# Mutating a nanobody against a papain-like protease domain

The surface covered here is a patch of strands and loops, with a short stretch of helix at one border. Tyrosine rings give it greasy, aromatic ground, small glycines and serines leave shallow spots between them, and charged arginine and aspartate side chains stand around the rim. A binder therefore has to offer nonpolar bulk in some places and charge or hydrogen bonds in others.

The target is a peptidase C1A papain C-terminal domain-containing protein from Poales, and the sequence may be only one domain of it. The binder is a nanobody, a single antibody domain that makes contact mainly through three loops, CDR1, CDR2 and CDR3.

Target sequence: MVPRKNESMLMVAVAQQPVVVYIDSSSSTFQFYSGDGIYDGPCGVKLDHVVTIVGYGESRGKKYWIAKNSWGKSWGDNGYIYLAKDVRKKSGICGLAIHGYYPII

Starting binder sequence: QVQLVQSGGGLVQAGGSLRLSCAASVRISSLLTVGWYRQAPGKQRELVADIFRSSTPYYADSGKGRFTISRDNAKNTVYLQMNRLKPEDTAVYYCHAQLPRTYIGGAWGQGTQVTVSS

Here is the predicted structure of the unmutated complex.
Amino acid sequence: MVPRKNESMLMVAVAQQPVVVYIDSSSSTFQFYSGDGIYDGPCGVKLDHVVTIVGYGESRGKKYWIAKNSWGKSWGDNGYIYLAKDVRKKSGICGLAIHGYYPII
Amino acid sequence: QVQLVQSGGGLVQAGGSLRLSCAASVRISSLLTVGWYRQAPGKQRELVADIFRSSTPYYADSGKGRFTISRDNAKNTVYLQMNRLKPEDTAVYYCHAQLPRTYIGGAWGQGTQVTVSS
Repeated sequence: MVPRKNESMLMVAVAQQPVVVYIDSSSSTFQFYSGDGIYDGPCGVKLDHVVTIVGYGESRGKKYWIAKNSWGKSWGDNGYIYLAKDVRKKSGICGLAIHGYYPII
Repeated sequence: QVQLVQSGGGLVQAGGSLRLSCAASVRISSLLTVGWYRQAPGKQRELVADIFRSSTPYYADSGKGRFTISRDNAKNTVYLQMNRLKPEDTAVYYCHAQLPRTYIGGAWGQGTQVTVSS
């Protein structure tokens, strides 16, 4: 299990393998995400959906997580979303740092 | 693995222009980000310009209005056109690219020295 409410430790885990996280996907802005930017809300911490974080990066001075969604390749950027990373809230954007896990081999 | 090969640096007088090139080993249309950074002696590496997917280019304040990033998909090459160069632009310039599906980060070019004399 990934330490809760700690995006730095989440980054360490993601550097080793993909990490499954729970997020708040309830916002219409999230549901209609077009894939052309870094998503920084609106969203809360009502964890109702699961995505897989596969990486991270930085562009234009903003850090992001690379996450695979399960809503098909027509959603987002070929099924991917770029979520704001290292935000002020310890819960992370859309609550993504609250509940993360990965299989142990 | 993405490989990036840079060219186009050198010595130029203040007020002059240079164009930096960065050739990629993959189609640049497949990249998540592609851009240019620079590092002056004793300073941290800093962003100059980048393109996120097919978005409008972003420019750091230090080069805004003087620098232009562009792509040539047919040549798999990214360019940085630098105009009205100042001695403060002296640095090693690096291109950087990231793929959308990779676990970690991206690739860096080998670096190209730009020296602007007064």

Residues are counted sequentially along each chain, not by an antibody scheme. Every structure and every ranking below is a computed estimate, and no binding has been measured.

In the starting model, the binder's Leu32 (CDR1) and Phe52 (CDR2) lie against the target's Tyr64 and Tyr82. Two CDR2 charges form salt bridges: Asp50 with target Arg60, and Arg53 with target Asp77. In CDR3, Gln98 hydrogen-bonds to target Tyr56 and Tyr64, while Ile104 rests on target Ala15 and Tyr56.

Each candidate is compared with the baseline, the best design so far. A candidate that ranks better becomes the new baseline with all its mutations; otherwise the baseline stays as it is.

## Arg53 to Phe, Tyr58 to Phe

Both mutations fall in CDR2, and the candidate ranks far worse than the baseline. Arg53 had a salt bridge with target Asp77, and Tyr58 lay against target Arg60. With two phenylalanines, the model finds no dependable placement for the binder. Phe53 has no charge to offer an aspartate, which probably hurts, though the pair cannot be separated.

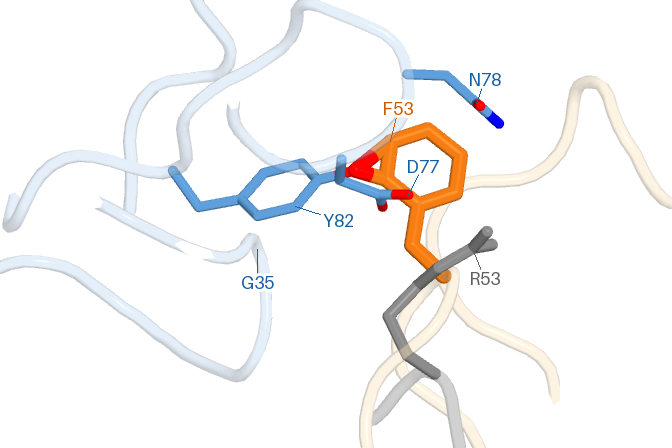
Close-up of Arg53 to Phe, with the old side chain in gray, the new one in orange and target residues Gly35, Asp77, Asn78 and Tyr82 in blue. Here and below, any dashes link polar atoms that lie close in one sampled model; the text counts only contacts that most of the models share.

## Asp50 to His, Phe52 to Glu

This CDR2 candidate also ranks far worse. Asp50 pairs with target Arg60 and hydrogen-bonds to target Ser59, while Phe52 spreads over target Gly37, Ile38, Ser59, Tyr64 and Tyr82. The altered binder has no settled predicted position. A likely reason is that Glu52 puts a charge where the baseline has a nonpolar ring.

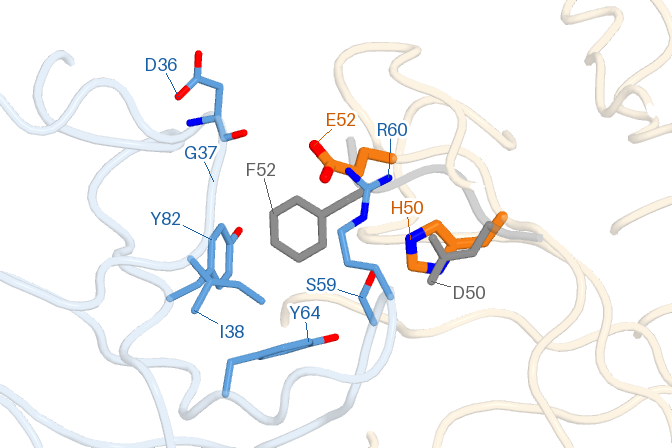
Asp50 to His and Phe52 to Glu, laid onto the earlier pose, near target Ile38, Ser59, Arg60, Tyr64 and Tyr82.

## Asp50 to Ser, Tyr103 to Glu

Here one mutation is in CDR2 and the other in CDR3, and the result ranks far worse than the baseline. Serine can still hydrogen-bond, but it lacks the negative charge that Asp50 sets against target Arg60, a plausible part of the loss. Tyr103 rested on target Pro18, a contact no longer reliably modelled with glutamate.

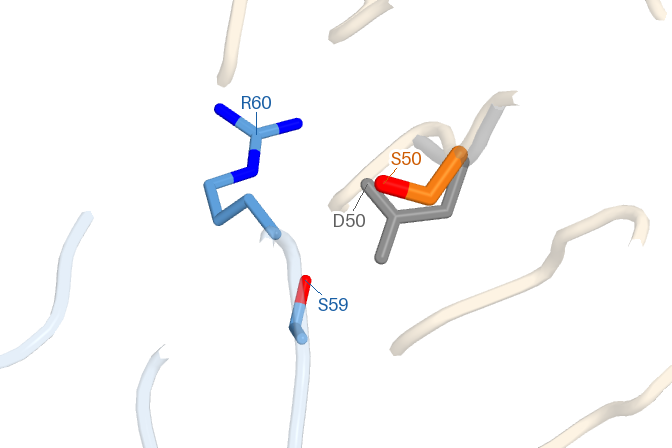
Asp50 to Ser, laid onto the earlier pose, beside target Ser59 and Arg60.

## Leu32 to Gly, Thr33 to Ile, Tyr58 to Glu, Leu99 to Arg

With four mutations across all three loops, the candidate ranks far worse, and its binding position becomes uncertain. Leu32 filled space against target Tyr64, Ile66 and Tyr82; glycine has no side chain to do so, which probably matters. Tyr58 covered target Arg60. Thr33 and Leu99 made only slight contact, so their shares are hard to judge.

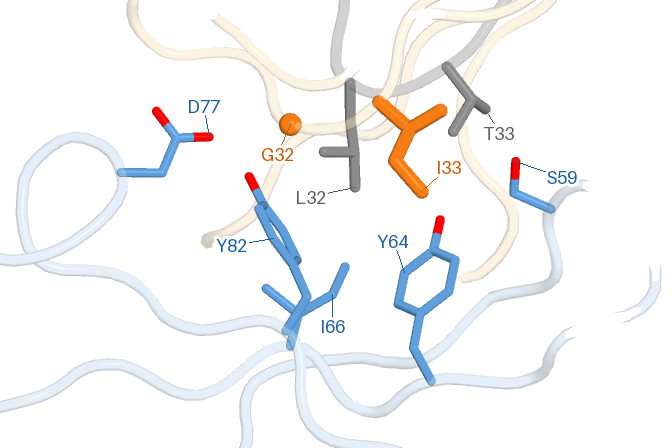
Leu32 to Gly and Thr33 to Ile, near target Ser59, Tyr64, Ile66 and Tyr82.

## Phe52 to Val, Arg53 to Lys, Gln98 to Val, Arg101 to Met

Far worse is the ranking again, this time for two mutations in CDR2 and two in CDR3. Lys53 keeps a positive charge near target Asp77, yet the model does not hold the complex together with confidence. Val98 cannot make the side-chain hydrogen bonds that Gln98 gave to target Tyr56 and Tyr64, one likely cost among several. Phe52 also shrinks, and Arg101 had been lying on target Tyr80.

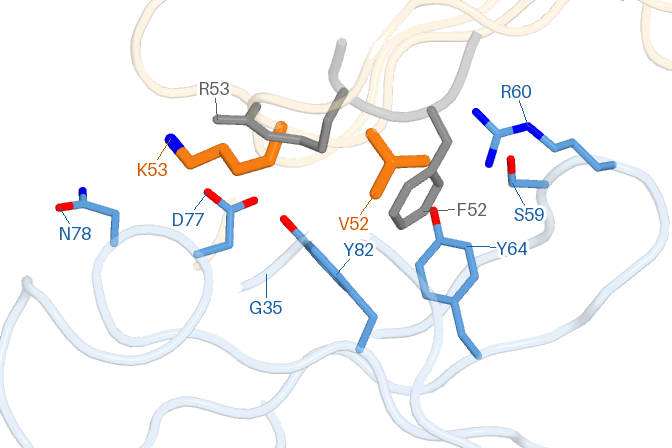
Phe52 to Val and Arg53 to Lys, near target Ser59, Tyr64, Asp77 and Tyr82.

## Tyr58 to Asn, Tyr103 to Phe

This pair ranks far worse than the baseline. Phe103 keeps the aromatic ring that faced target Pro18 and loses only the hydroxyl. Asn58 is a bigger departure: it is small and polar where a ring had covered target Arg60, and that may be the heavier loss. No trustworthy contacts remain to test the idea.

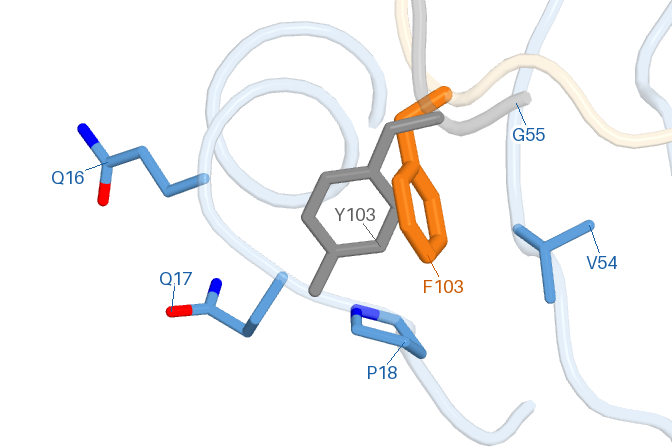
Tyr103 to Phe, near target Gln17, Pro18, Val54 and Gly55.

## Thr33 to His, Phe52 to Met, Gln98 to Ser, Pro100 to Asp

Spread over all three loops, these mutations give a candidate that ranks far worse, without a clear predicted pose. Met52 is nonpolar but not aromatic, and Ser98 is shorter than the glutamine that reached target Tyr56 and Tyr64. That lost reach may contribute. Thr33 and Pro100 had only light contact with the target beforehand.

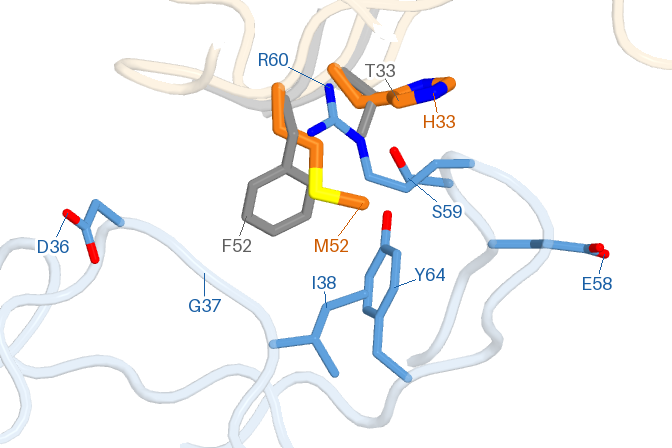
Thr33 to His and Phe52 to Met, laid onto the earlier pose, near target Gly37, Ile38, Ser59 and Tyr64.

## Arg101 to Tyr, Tyr103 to Ser

These two CDR3 mutations rank better than the baseline, and both are carried forward. Arg101 lay on target Tyr80; Tyr101 does too and also reaches target Asn78, perhaps because an aromatic ring suits a tyrosine neighbour. Ser103 gives up the contact with target Pro18, but its backbone now hydrogen-bonds to the backbone of target Tyr56, as does the backbone of Gly105. Thr33 settles onto target Ser59. The two mutations arrive together, so neither can claim the gain.

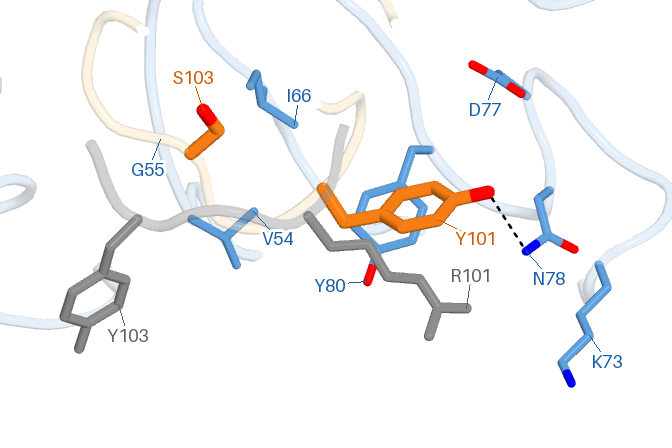
Arg101 to Tyr and Tyr103 to Ser, near target Val54, Gly55, Asn78 and Tyr80.

## Leu32 to Thr, Phe52 to Leu, Ser55 to His, Gln98 to Ile

Measured against the new baseline, this candidate ranks far worse. It replaces Leu32 and Phe52, both set against target Tyr64 and Tyr82, along with two hydrogen-bonding residues: Ser55, which contacts target Arg60, and Gln98. The model loses its grip on the pose. Ile98 is nonpolar and cannot replace the glutamine's hydrogen bonds, a probable part of the problem.

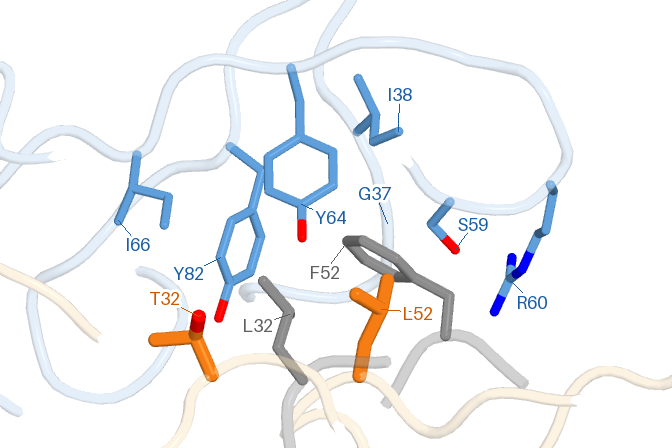
Leu32 to Thr and Phe52 to Leu, near target Ile38, Ser59, Tyr64 and Tyr82.

## Ile28 to Val, Thr33 to Asp, Leu99 to Arg, Thr102 to Ser

The candidate ranks worse than the baseline, though its pose stays readable. Asp33 still touches target Ser59 and adds a hydrogen bond to it, while Ser102 keeps the contact of Thr102 with target Val54. Positions 28 and 99 change little at the interface. The visible loss is the hydrogen bond from Gln98 to target Tyr64, which may outweigh the new one.

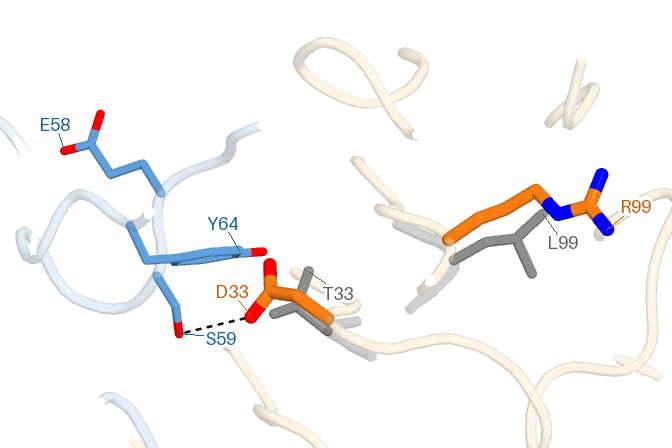
Thr33 to Asp and Leu99 to Arg, near target Glu58, Ser59 and Tyr64.

## Leu32 to Glu, Thr33 to Ser, Gln98 to Tyr, Tyr101 to Arg

Combining two CDR1 and two CDR3 mutations gives a candidate that ranks far worse. Glu32 brings a charge to the spot where leucine met target Tyr64 and Tyr82, a likely mismatch. Position 101 returns to arginine, removing the ring that lay on target Asn78 and Tyr80. The pose is too uncertain to apportion the damage.

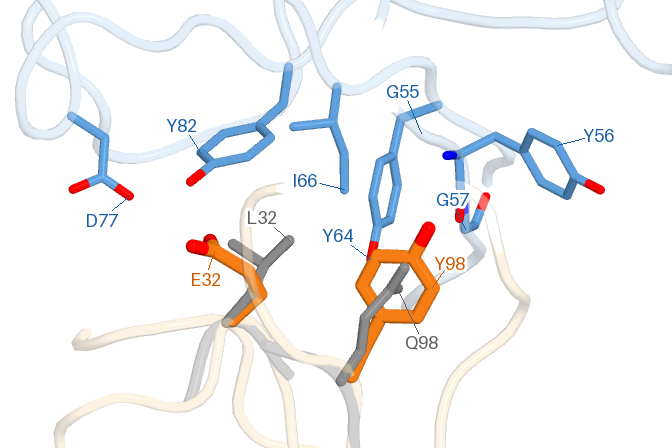
Leu32 to Glu and Gln98 to Tyr, laid onto the earlier pose, near target Tyr56, Gly57, Tyr64 and Tyr82.

## Leu32 to Phe, Thr33 to Ile, Pro100 to Gly, Tyr101 to His

This candidate ranks far worse as well. Phe32 remains nonpolar but is bulkier than leucine, and the extra size may not fit beside target Tyr64 and Tyr82. His101 replaces the tyrosine on target Asn78 and Tyr80, and Gly100 removes a proline that made only passing contact. The binder again lacks a firm modelled position.

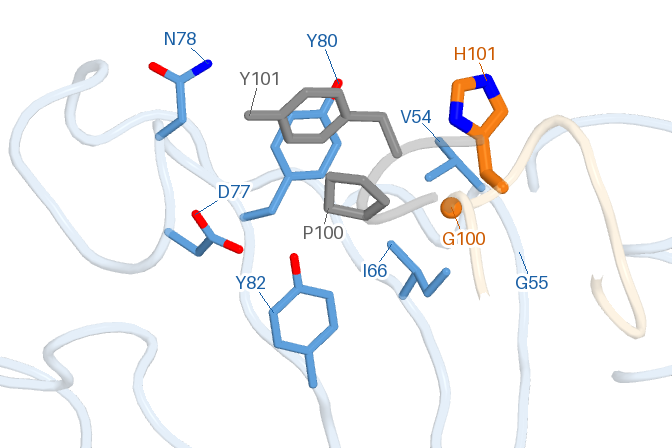
Pro100 to Gly and Tyr101 to His, laid onto the earlier pose, near target Ile66, Asp77, Asn78 and Tyr80.

## Thr33 to Val, Ser54 to Gly, Gln98 to Glu, Thr102 to Ser

All four mutations join the baseline, because this candidate ranks better. Val33 keeps target Ser59 and adds target Tyr64, a sensible match between nonpolar surfaces. Glu98 gives up the bond to the backbone of target Tyr56 but keeps the one to target Tyr64, gains another to the backbone of target Glu58, and touches target Gly57. Ser102 contacts target Val54 less than threonine did. Gly54 meets nothing steadily, as Ser54 did before it. Tyr101 now also lies against target Asp77. The credit belongs to the set.

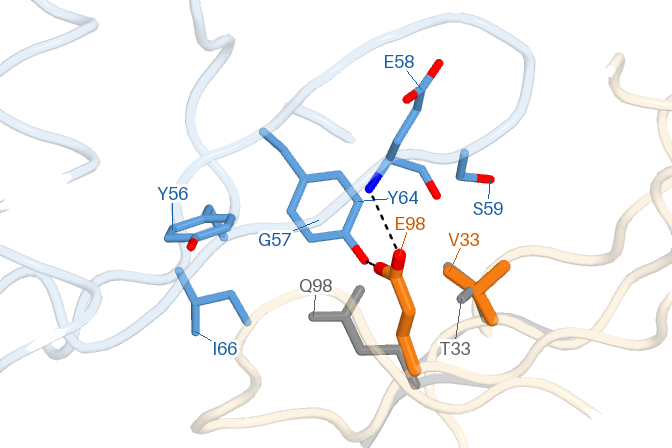
Thr33 to Val and Gln98 to Glu, near target Gly57, Glu58, Ser59 and Tyr64.

## Tyr58 to Ser, Tyr101 to Thr, Ser102 to Pro, Ile104 to Gly

Three CDR3 mutations and one in CDR2 produce a candidate that ranks far worse. Tyr58 covers target Arg60, Tyr101 contacts target Asp77, Asn78 and Tyr80, and Ile104 sits against target Val14, Ala15 and Tyr56. Each is replaced by something much smaller, so lost contact surface is the probable cause. No convincing pose remains.

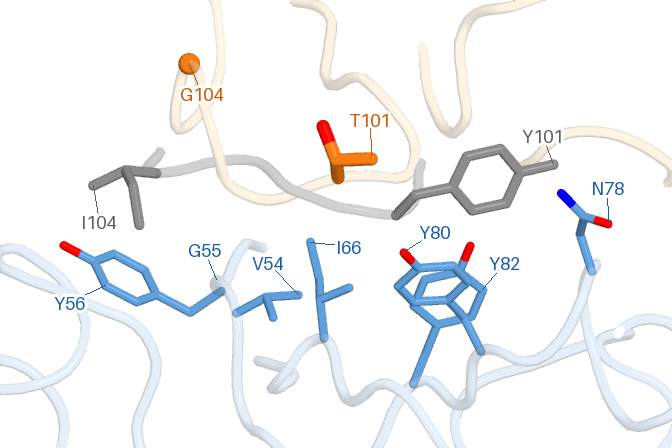
Tyr101 to Thr and Ile104 to Gly, laid onto the earlier pose, near target Tyr56, Asn78 and Tyr80.

## Leu32 to Ile, Ile51 to Val, Phe52 to Met, Tyr58 to Trp

These conservative mutations rank worse than the baseline, but the complex stays well defined. Ile32 adds contact with target Ile66, and Trp58 still covers target Arg60. Met52 keeps most of the phenylalanine's contacts but loses target Ser59, perhaps for want of a broad ring. Elsewhere, Ser55 loses its hydrogen bond to target Arg60, and Tyr101 pulls away from target Asp77 and Asn78. Arg53 gains a bond to target Tyr82.

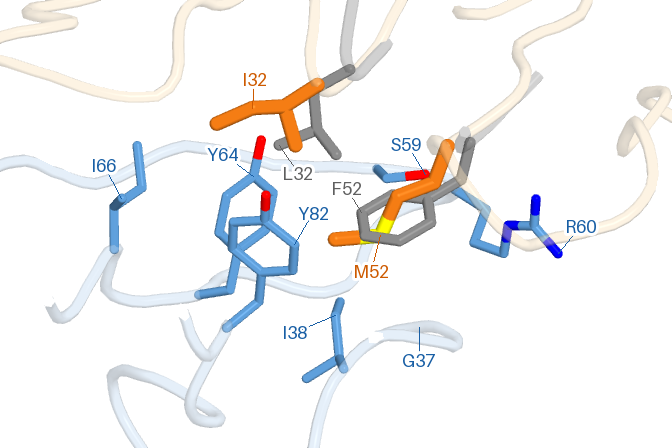
Leu32 to Ile and Phe52 to Met, near target Ile38, Ser59, Tyr64, Ile66 and Tyr82.

## Glu98 to Asn, Ser103 to Leu

Two CDR3 mutations are enough for a candidate that ranks far worse. Asn98 still bonds to target Tyr64 and to the backbone of target Tyr56, but loses target Gly57 and Glu58, plausibly because it is shorter than glutamate. Leu103 touches target Val54, yet the backbone bond to target Tyr56 disappears. Tyr101 and Ile104 also lose some contact.

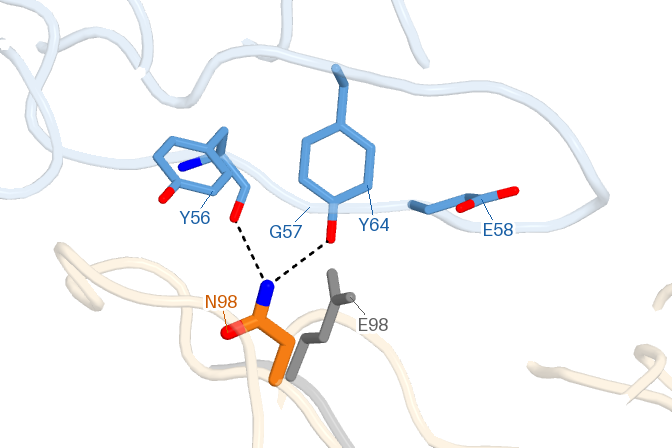
Glu98 to Asn, near target Tyr56, Gly57, Glu58 and Tyr64.

## Glu98 to His, Tyr101 to Arg

Also in CDR3, this pair ranks far worse. His98 retains only the hydrogen bond to target Tyr64. Arg101 still lies on target Tyr80 but loses target Asp77 and Asn78, so its positive charge seems not to make up for the missing ring. The backbone bond between Ser103 and target Tyr56 goes too, and Ile104 leaves target Val14.

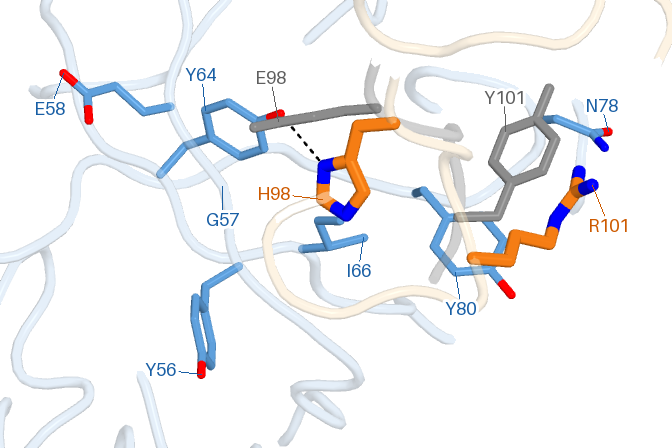
Glu98 to His and Tyr101 to Arg, near target Glu58, Tyr64, Asn78 and Tyr80.

## Ser55 to Thr, Ser103 to Trp

The candidate ranks better, and both mutations enter the baseline. Thr55 keeps the hydrogen bond to target Arg60, as expected of another hydroxyl side chain. Trp103 keeps the backbone bond to target Tyr56, though its large ring has no clear contact of its own. Nearby, Ser102 moves onto target Val54 and Ile104 onto target Gly55, while Gly105 loses its backbone bond. These contacts only partly explain the gain.

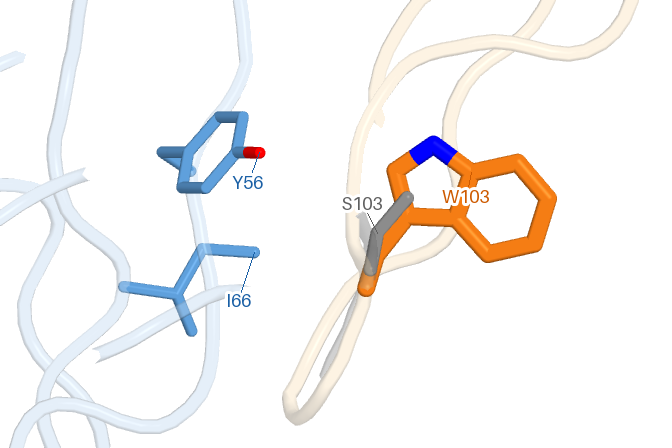
Ser103 to Trp, near target Tyr56 and Ile66.

## Asp50 to Gly, Leu99 to Thr, Tyr101 to Lys, Ile104 to Val

Against the updated baseline, this candidate ranks far worse. Gly50 cannot form the salt bridge with target Arg60, which is probably costly. Lys101 replaces the ring at target Asp77, Asn78 and Tyr80, while Val104 is only slightly smaller than isoleucine. With no reliable pose, their separate effects stay hidden.

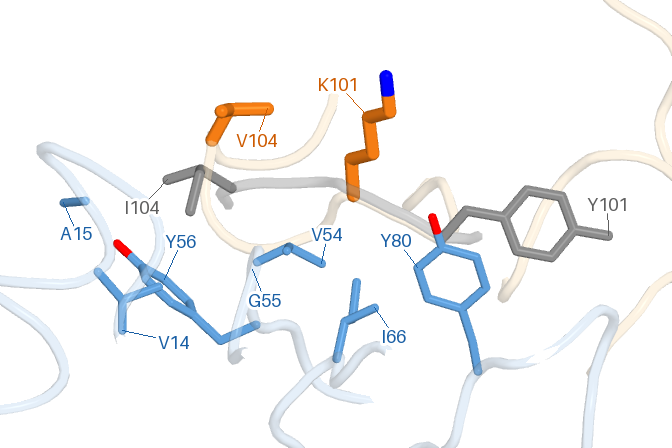
Tyr101 to Lys and Ile104 to Val, laid onto the earlier pose, near target Val14, Gly55, Tyr56 and Tyr80.

## The design that remains

The overall best is the baseline carrying Thr33 to Val, Ser54 to Gly, Ser55 to Thr, Gln98 to Glu, Arg101 to Tyr, Thr102 to Ser and Tyr103 to Trp. It ranks far better than the start, with a confidently predicted interface.

Final binder sequence: QVQLVQSGGGLVQAGGSLRLSCAASVRISSLLVVGWYRQAPGKQRELVADIFRGTTPYYADSGKGRFTISRDNAKNTVYLQMNRLKPEDTAVYYCHAELPYSWIGGAWGQGTQVTVSS

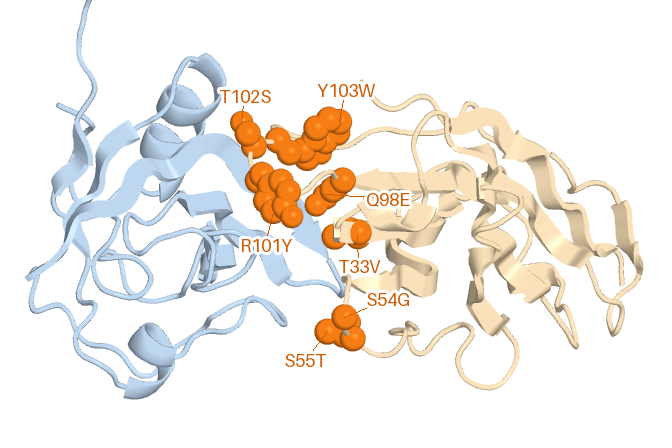
The whole final complex, target in pale blue and binder in pale orange, with side chains that differ from the start shown as orange spheres.

## What this target wants from a binder

No mutation was tried alone, so these lessons are what the predictions favor, not isolated effects.

At the center, they favor nonpolar side chains against target Tyr64 and Tyr82: leucine at 32 and phenylalanine at 52. Every replacement at either position came in a candidate that ranked lower, including the mild changes to isoleucine and methionine. Valine at 33 fits the best design, but isoleucine there appeared only in losing sets, so greasiness alone is no guide.

Around the rim, charge and hydrogen bonds matter. Aspartate at 50 answers target Arg60, and none of its replacements held up. Arginine at 53 faces target Asp77; even lysine appeared in a losing set. Tyrosine at 58 covers target Arg60, and no substitute ranked better. A small hydroxyl side chain at 55, serine or threonine, keeps a bond to that same arginine.

In CDR3, glutamate at 98 reaches target Tyr64 and the backbone of target Glu58, where shorter, nonpolar or ring-bearing substitutes fared poorly. Tyrosine at 101 suits target Asp77, Asn78 and Tyr80 better than the other side chains tried. Isoleucine at 104 fills space near target Val14, Gly55 and Tyr56. Position 103 is less clear: serine and then tryptophan came with gains, and both keep a backbone bond to target Tyr56.

The things to avoid, on these predictions, are charge in the tyrosine-lined center, loss of the charges facing Arg60 and Asp77, and small side chains where a ring or a branched chain fills space.